Researcher: Which surface of the target does this antibody Fv cover?

Modeller: It covers strands and adjoining loops of a CooT family nickel-binding protein from Thermoplasmata, where lysines and acidic residues border a hydrophobic patch.

Researcher: The target sequence is: MCEFTVYVDGHEDSDIVATSVIKTVVKPDCIVLMNTAGKVVKVPNARITKVDTIMTELILETCEA

The starting Fv, numbered sequentially along each chain, is: VH: EVKLVESGGGLVKPGGSLKLSCAASGFTFSDSHMSWVRQSPEKRLEWVAEVTSLGNYTYYPDTVTGRFTISRDNAKNILYLEMSSLRSEDTAMYYCTRIRFENKVLIGMDYWGQGTLVTVSA VL: DILLTQSPASLSASVGETVTITCRASENIGASLAWYQQKQGKSPQLLVYNADDLAEGVPSRFSGSGSDTQFSLKINTLQPEDFGTYYCQHDFYEPATFGGGTKLEIK

Folding the sequences together gives this model.
């Protein structure tokens, strides 16, 4: 099972918004991230810019930043 | 103290239009996503519109798409809901809500106004 | 659309009792479920988000639990101010939807 680390507007540790992410739902107003425990983080006004399945990373960019 | 005060409700005939307002104070309005939620006479709750903090995105459920328009004026700290082609099933108390945003994530609707009543009747 | 089914629709209880109300989702929504409390004549207020996280200022006698499709709100040692209607709500998929409510009345 691939468990992703998700970054917002950067690739540093301080840019991590969620870890152990196993499901991503793209909505018009946000990106929904669900971890292995079913907990959800919603990142407003974001789009996915990179999916790296080797490093298990997901990069998001916001249009408000 | 966070305060949301709705106004503009009233009695209107089917097919009519209304514009609701919500005056916000006690927080930085432009930092929050905002929404409208309505409560029917049967006490069922329904989300009917959402707008992002800067106003650059709006979203509606199918029940109101094409008839309702949410907008905001961040200079005046006012949220609006324009309603057209009103139907009897739109009769409800309309609540203005603030969506809590913290640490890059949305949490939920943590403040609701007292509501404004819209009655659609022949 | 995801249907949230609350049970019971109404419940009578005495001050000091412990009650549990439930919410069932028609699809798996993980832990993405909130609970709101609406007192008579007032607007709803957020109690719980993400299934078991208490909102700021909410007394610890409230607790949420559950995941996937089955969720519960437990109120320990009911106080007079706890009577009212409780709604569950999800925002995992669009549109966000609410349960039909559970009215908690004084016995």
């Amino acid at each position: 099972m691939c468990e992703f680390t998700v970054y917002v507007d950067g690739h540093e540790d301080s840019d991590i918004v969620a870890t152990s992410v196993i499901k991503t739902v793209v909505k018009p107003d946000c990106i929904v991230l669900m971890n292995t425990a079913g907990k959800v983080v919603k990142v407003p006004n974001a789009r996915i810019t990179k999916v790296d399945t080797i490093m298990t990373e997901l990069i998001l960019e916001t249009c408000e930043a | 103290e966070v305060k949301l005060v709705e106004s503009g409700g009233g009695l209107v005939k089917p097919g009519g239009s209304l514009k609701l307002s919500c005056a916000a104070s006690g927080f930085t309005f432009s930092d929050s996503h905002m929404s409208w939620v309505r409560q029917s006479p049967e006490k069922r709750l329904e989300w009917v519109a959402e707008v992002t903090s800067l106003g650059n995105y709006t979203y509606y459920p199918d029940t109101v798409t094409g008839r309702f328009t949410i907008s905001r004026d961040n200079a005046k700290n006012i949220l609006y809901l324009e309603m057209s082609s009103l139907r009897s099933e739109d009769t409800a108390m309309y609540y203005c809500t603030r969506i809590r945003f913290e640490n890059k994530v949305l949490i939920g609707m943590d403040y609701w106004g007292q509501g404004t009543l819209v009655t659609v009747s022949a | 659309d995801i249907l949230l089914t609350q049970s019971p629709a109404s419940l009578s209880a005495s001050v000091g009792e412990t009650v549990t109300i439930t919410c069932r989702a028609s699809e798996n929504i993980g832990a993405s479920l909130a609970w709101y409390q609406q007192k008579q004549g007032k607007s709803p207020q957020l109690l719980v988000y993400n299934a078991d996280d208490l909102a700021e200022g909410v007394p610890s006698r409230f607790s949420g639990s559950g995941s996937d499709t089955q969720f519960s709100l437990k109120i320990n040692t009911l106080q007079p101010e706890d009577f009212g209607t409780y709604y569950c709500q999800h925002d995992f998929y669009e549109p966000a939807t609410f349960g039909g409510g559970t009215k908690l009345e004084i016995k």

Modeller: All structures and outcomes here are computed: a prediction, rather than an experiment, decides how each design ranks.

Researcher: What happens with heavy-chain Ser53Ile, Tyr59Asn and Phe101Tyr, plus light-chain Asp52Glu?

Modeller: Predicted affinity is lower than at the start. Originally, heavy-chain Phe101 rests against target Pro44, and light-chain Asp52 forms a salt bridge with target Lys39; the other two positions only graze the surface. The variant has no reliable pose, so the cause is unclear.

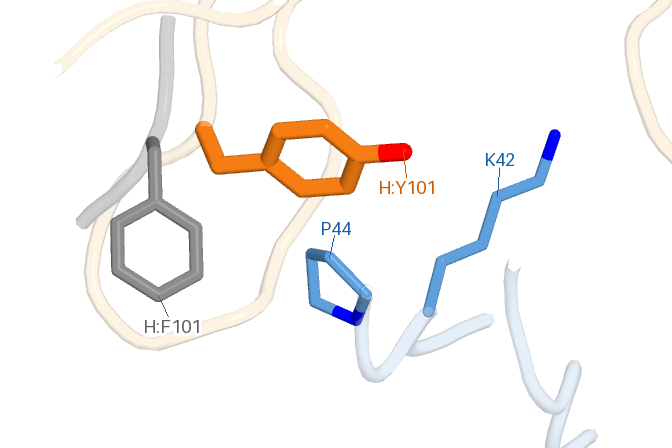
Heavy-chain Phe101Tyr, with the old side chain gray, the new one orange, and target Lys42 and Pro44 blue. In every panel, a dashed line is a polar contact in that particular model; the description keeps to bonds found in a majority of the models.

Researcher: And heavy-chain His33Ser and Leu54Lys with light-chain Ala31Asp and Tyr93Leu?

Modeller: They are predicted to be tolerated, ranking about level, so the start remains the running best. Light-chain Asp31 gains a salt bridge to target Lys39 and a hydrogen bond to the target Val40 backbone, but light-chain Asp52 and Asn50 lose their bonds to that lysine. Heavy-chain position 33 loses target Pro44, while position 54 trades target Glu64 for Ala65. Light-chain Leu93 keeps target Val25. Gains and losses may cancel.

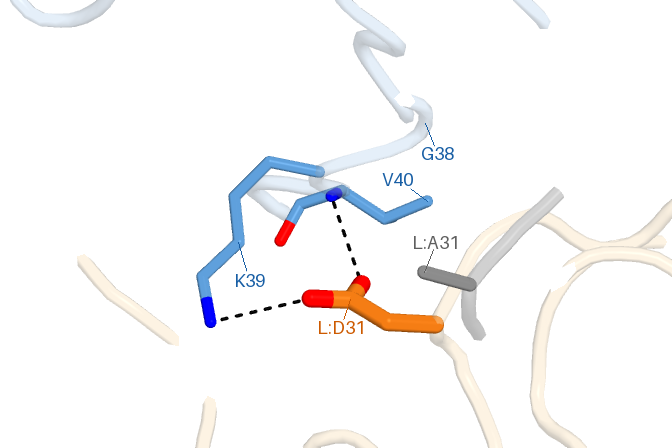
Light-chain Ala31Asp beside target Gly38, Lys39 and Val40.

Researcher: What about light-chain Ala31Pro and Glu94Leu?

Modeller: That design ranks lower. Light-chain Ala31 shares a backbone hydrogen bond with target Gly38, and light-chain Glu94 lies against target Lys27. Proline lacks an amide hydrogen and might disturb the backbone pairing, though no dependable pose confirms this.

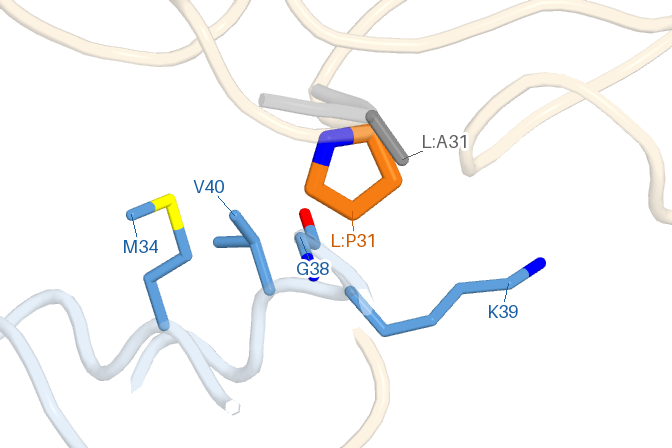
Light-chain Ala31Pro laid onto the earlier pose, near target Gly38 and Lys39.

Researcher: How do heavy-chain His33Glu and Tyr57Arg fare with light-chain Phe92Tyr?

Modeller: The design is predicted to bind worse, and its placement is uncertain. Light-chain Phe92 sits among target Lys23, Val25, Val32, Met34 and Val40, a largely hydrophobic setting where a hydroxyl could be costly to bury. The heavy-chain mutations might also disrupt packing on target Pro44, Pro28 and Asp29.

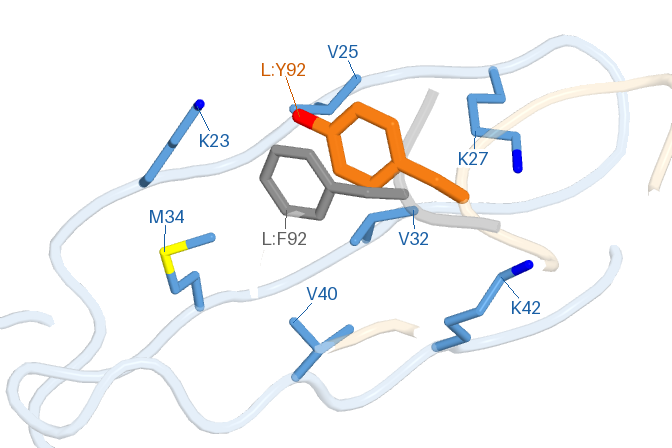
Light-chain Phe92Tyr among target Val25, Val32, Met34 and Val40.

Researcher: And heavy-chain Ser53Asn with light-chain Gly30Pro?

Modeller: The pair is predicted to be damaging. The serine only brushes target Glu64, and the glycine target Met34 and Gly38, so these contacts explain little. Proline may restrict the loop's shape, but the new geometry is unresolved.

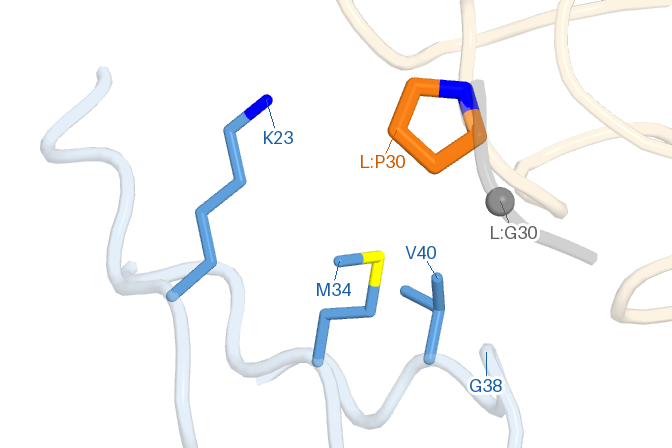
Light-chain Gly30Pro near target Met34 and Gly38.

Researcher: What do light-chain Ala31Gln and Asn50Gln do?

Modeller: Predicted affinity is higher, making this the running best. Light-chain Gln31 keeps the backbone bond to target Gly38 and adds a hydrogen bond to target Lys39. Light-chain Gln50 now reaches target Val40, packing against it and bonding to its backbone. Longer neutral amides seem to suit this strand's exposed polar groups, although neither mutation is isolated.

Elsewhere, heavy-chain Tyr57 and Tyr59 gain hydrogen bonds to target Pro28 and Asp29 respectively, while light-chain Ser32 loosens from target Val40.

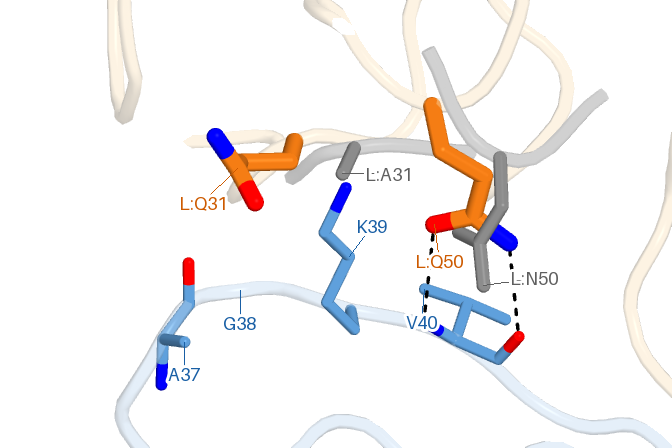
Light-chain Ala31Gln and Asn50Gln along target Gly38, Lys39 and Val40.

Researcher: From there, what about heavy-chain His33Phe and light-chain Ser32Arg?

Modeller: The design ranks far lower. The histidine lightly touches target Asp29, and the serine target Gly38 and Val40. Arginine might crowd that strand and bring positive charge near its lysine, but there is no trustworthy pose to check.

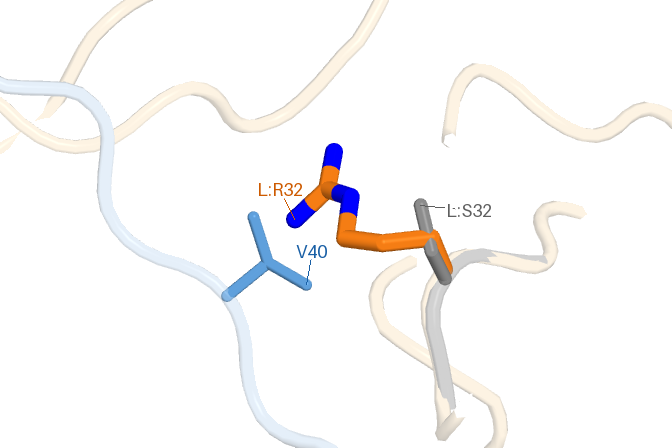
Light-chain Ser32Arg laid onto the earlier pose, beside target Val40.

Researcher: And heavy-chain Tyr57Val and Val105Met with light-chain Gly30Ser and Gln50Ile?

Modeller: Predicted affinity is much lower, with no settled pose. Isoleucine lacks the amide with which light-chain Gln50 can bond to the target backbone, and valine offers less surface than heavy-chain Tyr57 for covering target Pro28 and Asp29. Either could matter; the other two positions have only marginal contacts beforehand.

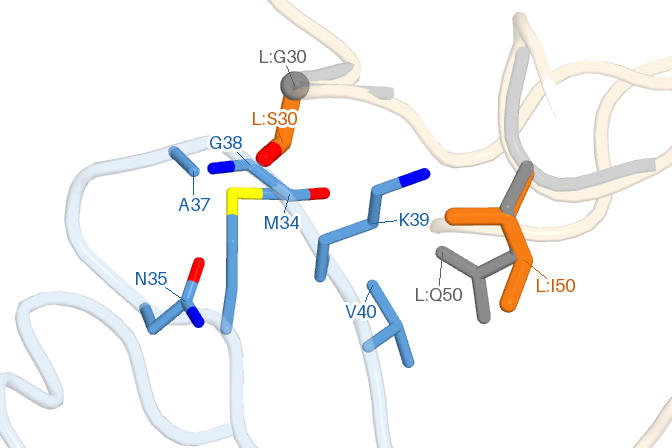
Light-chain Gln50Ile and Gly30Ser laid onto the earlier pose, near target Met34, Lys39 and Val40.

Researcher: How about heavy-chain Thr52Arg with light-chain Phe92Val?

Modeller: This is predicted to bind far worse. Heavy-chain Thr52 rests on target Asp29, where arginine may be too bulky despite its complementary charge. Valine probably cannot span the hydrophobic patch as light-chain Phe92 does. Both are inferences, since the new contacts are uncertain.

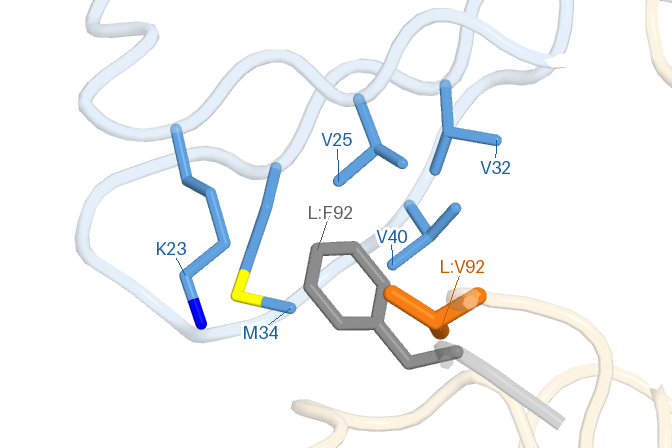
Light-chain Phe92Val with target Val25, Val32, Met34 and Val40.

Researcher: What follows from heavy-chain Phe101Gly with light-chain Asn28Phe, Ile29Met and Asp53Leu?

Modeller: The combination ranks lower and cannot be placed reliably. It removes the heavy-chain ring now lying on target Lys42 and the light-chain Asp53 charge paired with target Lys39, both plausible costs. Beforehand, light-chain Asn28 bonds through its backbone to target Lys23, and light-chain Ile29 skims target Met34.

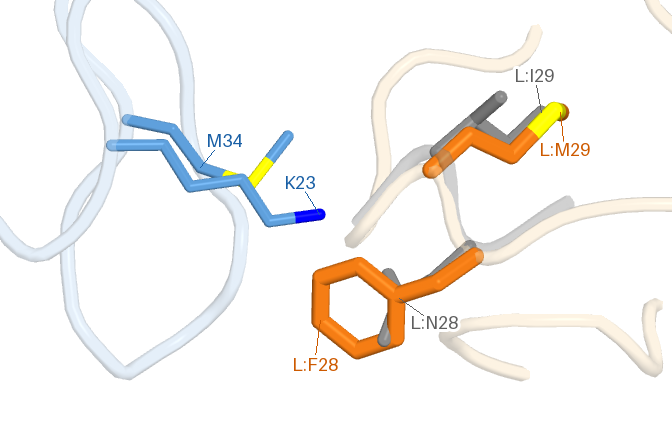
Light-chain Asn28Phe and Ile29Met laid onto the earlier pose, near target Lys23 and Met34.

Researcher: And heavy-chain Tyr57Arg with light-chain Gln31Lys, Gln50Asn and Glu94Asn?

Modeller: Together they are predicted to be damaging. Both glutamines bonding to the target strand are replaced: lysine may repel target Lys39, and asparagine may fall short of target Val40, as it does at the start. The tyrosine on target Pro28 also goes, and without a clear pose these effects remain conjecture.

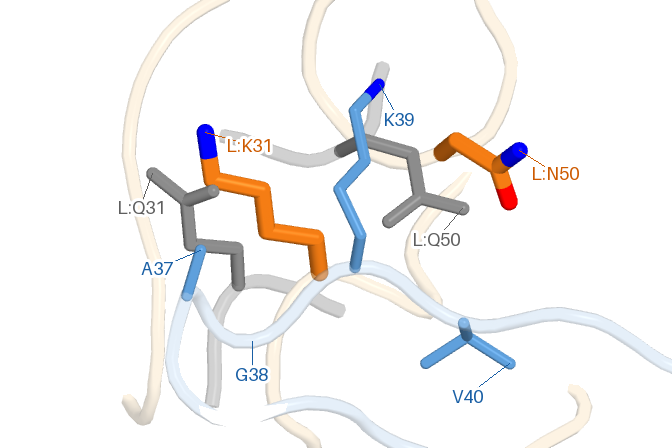
Light-chain Gln31Lys and Gln50Asn beside target Gly38, Lys39 and Val40.

Researcher: What about heavy-chain His33Tyr and Phe101Gln?

Modeller: The design is predicted to bind better, and both mutations join the running best. Where histidine hardly reaches target Asp29, heavy-chain Tyr33 packs and hydrogen-bonds, its hydroxyl a natural partner for a carboxylate. Heavy-chain Gln101 exchanges packing on target Lys42 for a bond to that residue's backbone. Light-chain Glu94 also gains a salt bridge with target Lys27. The added polar pairing may explain the gain.

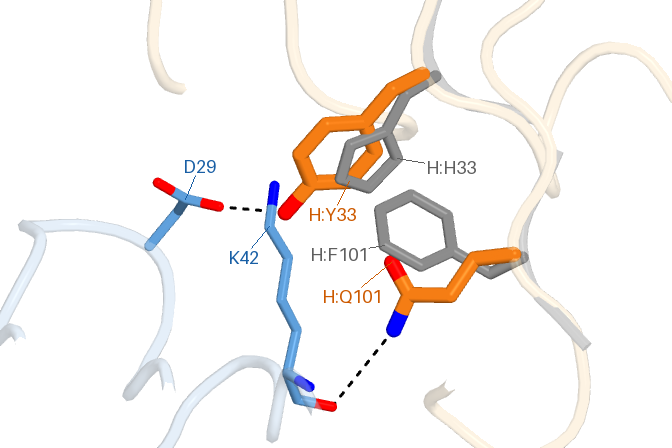
Heavy-chain His33Tyr and Phe101Gln with target Asp29 and Lys42.

Researcher: And heavy-chain Asp31Lys with light-chain Gly30Gln, Ser32Ala and Ala96Leu?

Modeller: This ranks higher and becomes the running best. Light-chain Gln30 packs against target Gly38 and Val40, and light-chain Ala32 against that same valine, replacing glancing contacts and perhaps covering the hydrophobic patch better. The other two positions make no consistent contact before or after. The pose also shifts, bringing heavy-chain Tyr33 and Gln101 onto target Pro44 while heavy-chain Lys104 leaves target Val17 and Val41, so credit is hard to assign.

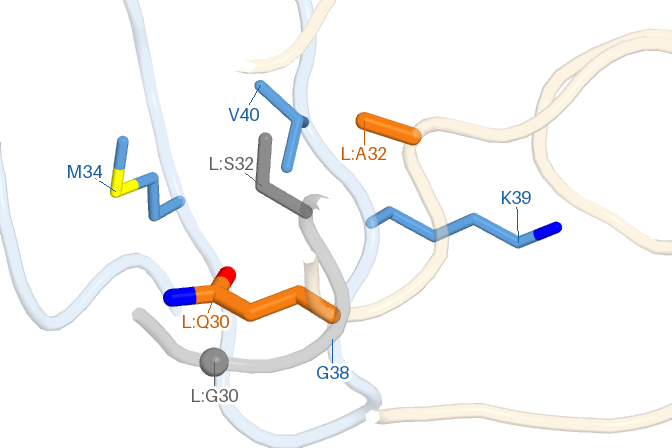
Light-chain Gly30Gln and Ser32Ala near target Gly38 and Val40.

Researcher: How do heavy-chain Leu54Ile, Gly55Lys and Arg100Tyr fare?

Modeller: They are predicted to be strongly advantageous, and all enter the running best. Heavy-chain Leu54 only grazes target Ala65, whereas isoleucine, branched nearer the backbone, nestles against target Asn45 and Glu64. Heavy-chain Lys55 just brushes target Cys63, and heavy-chain position 100 has no stable contact either way. A closer fit may help, but these contacts hardly explain so large a gain.

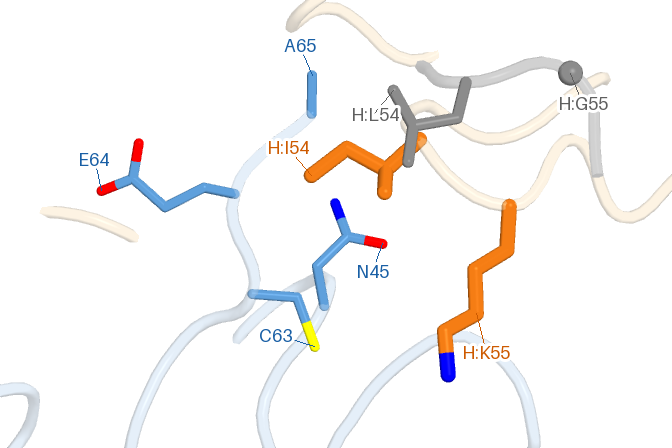
Heavy-chain Leu54Ile and Gly55Lys beside target Asn45, Cys63 and Glu64.

Researcher: What about heavy-chain Tyr33Ile with light-chain Asp91Ile?

Modeller: Predicted affinity is far lower. Heavy-chain Tyr33 hydrogen-bonds to target Asp29, and light-chain Asp91 forms a salt bridge with target Lys42. An isoleucine side chain can do neither, which is a likely reason, although the variant's pose is uncertain.

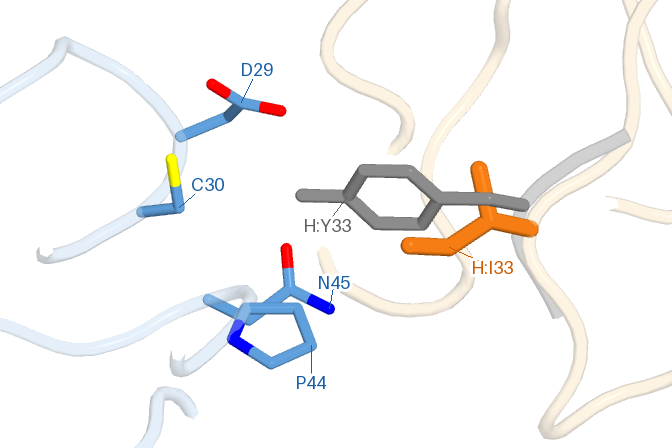
Heavy-chain Tyr33Ile near target Asp29 and Pro44.

Researcher: And heavy-chain Tyr57Arg and Gln101Ile with light-chain Gln30Gly?

Modeller: That is predicted to bind much worse, with no dependable placement. Glycine removes the side chain lying on target Gly38 and Val40, while the heavy-chain mutations replace residues covering target Pro28, Asp29 and Pro44. Every design carrying heavy-chain Tyr57Arg ranks lower, but it never appears alone.

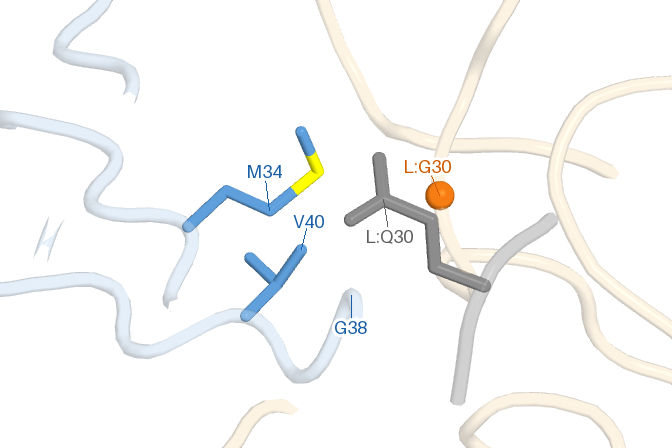
Light-chain Gln30Gly beside target Met34, Gly38 and Val40.

Researcher: Which design is best overall?

Modeller: The one combining heavy-chain Asp31Lys, His33Tyr, Leu54Ile, Gly55Lys, Arg100Tyr and Phe101Gln with light-chain Gly30Gln, Ala31Gln, Ser32Ala, Asn50Gln and Ala96Leu. It ranks far higher than the start, with a confidently predicted interface.

Its sequence is: VH: EVKLVESGGGLVKPGGSLKLSCAASGFTFSKSYMSWVRQSPEKRLEWVAEVTSIKNYTYYPDTVTGRFTISRDNAKNILYLEMSSLRSEDTAMYYCTRIYQENKVLIGMDYWGQGTLVTVSA VL: DILLTQSPASLSASVGETVTITCRASENIQQALAWYQQKQGKSPQLLVYQADDLAEGVPSRFSGSGSDTQFSLKINTLQPEDFGTYYCQHDFYEPLTFGGGTKLEIK

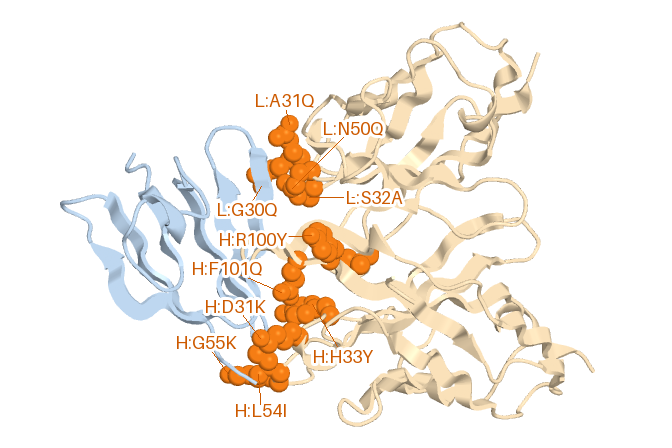
The whole final complex, with the target pale blue, the binder pale orange, and side chains differing from the start as orange spheres.

Researcher: What does this target want from a binder?

Modeller: Along target Gly38 to Val40, the predictions favor light-chain glutamines at 30, 31 and 50 for packing and hydrogen bonds, with a small alanine at 32. They favor light-chain Phe92 over target Met34 and Val40, and light-chain acids facing the target's lysines: Asp52 and Asp53 for Lys39, Asp91 for Lys42, and Glu94 for Lys27.

Around target Asp29, they favor heavy-chain tyrosines at 33, 57 and 59. Heavy-chain Ile54 fits against target Asn45 and Glu64, while heavy-chain Gln101 and Leu106 cover target Pro44.

They disfavor proline at light-chain 30 or 31, positive charge at light-chain 31 or 32, replacing light-chain Phe92 or heavy-chain Tyr57, and swapping bonded polar side chains for hydrophobic ones. Because every mutation comes with others, each preference remains an inference.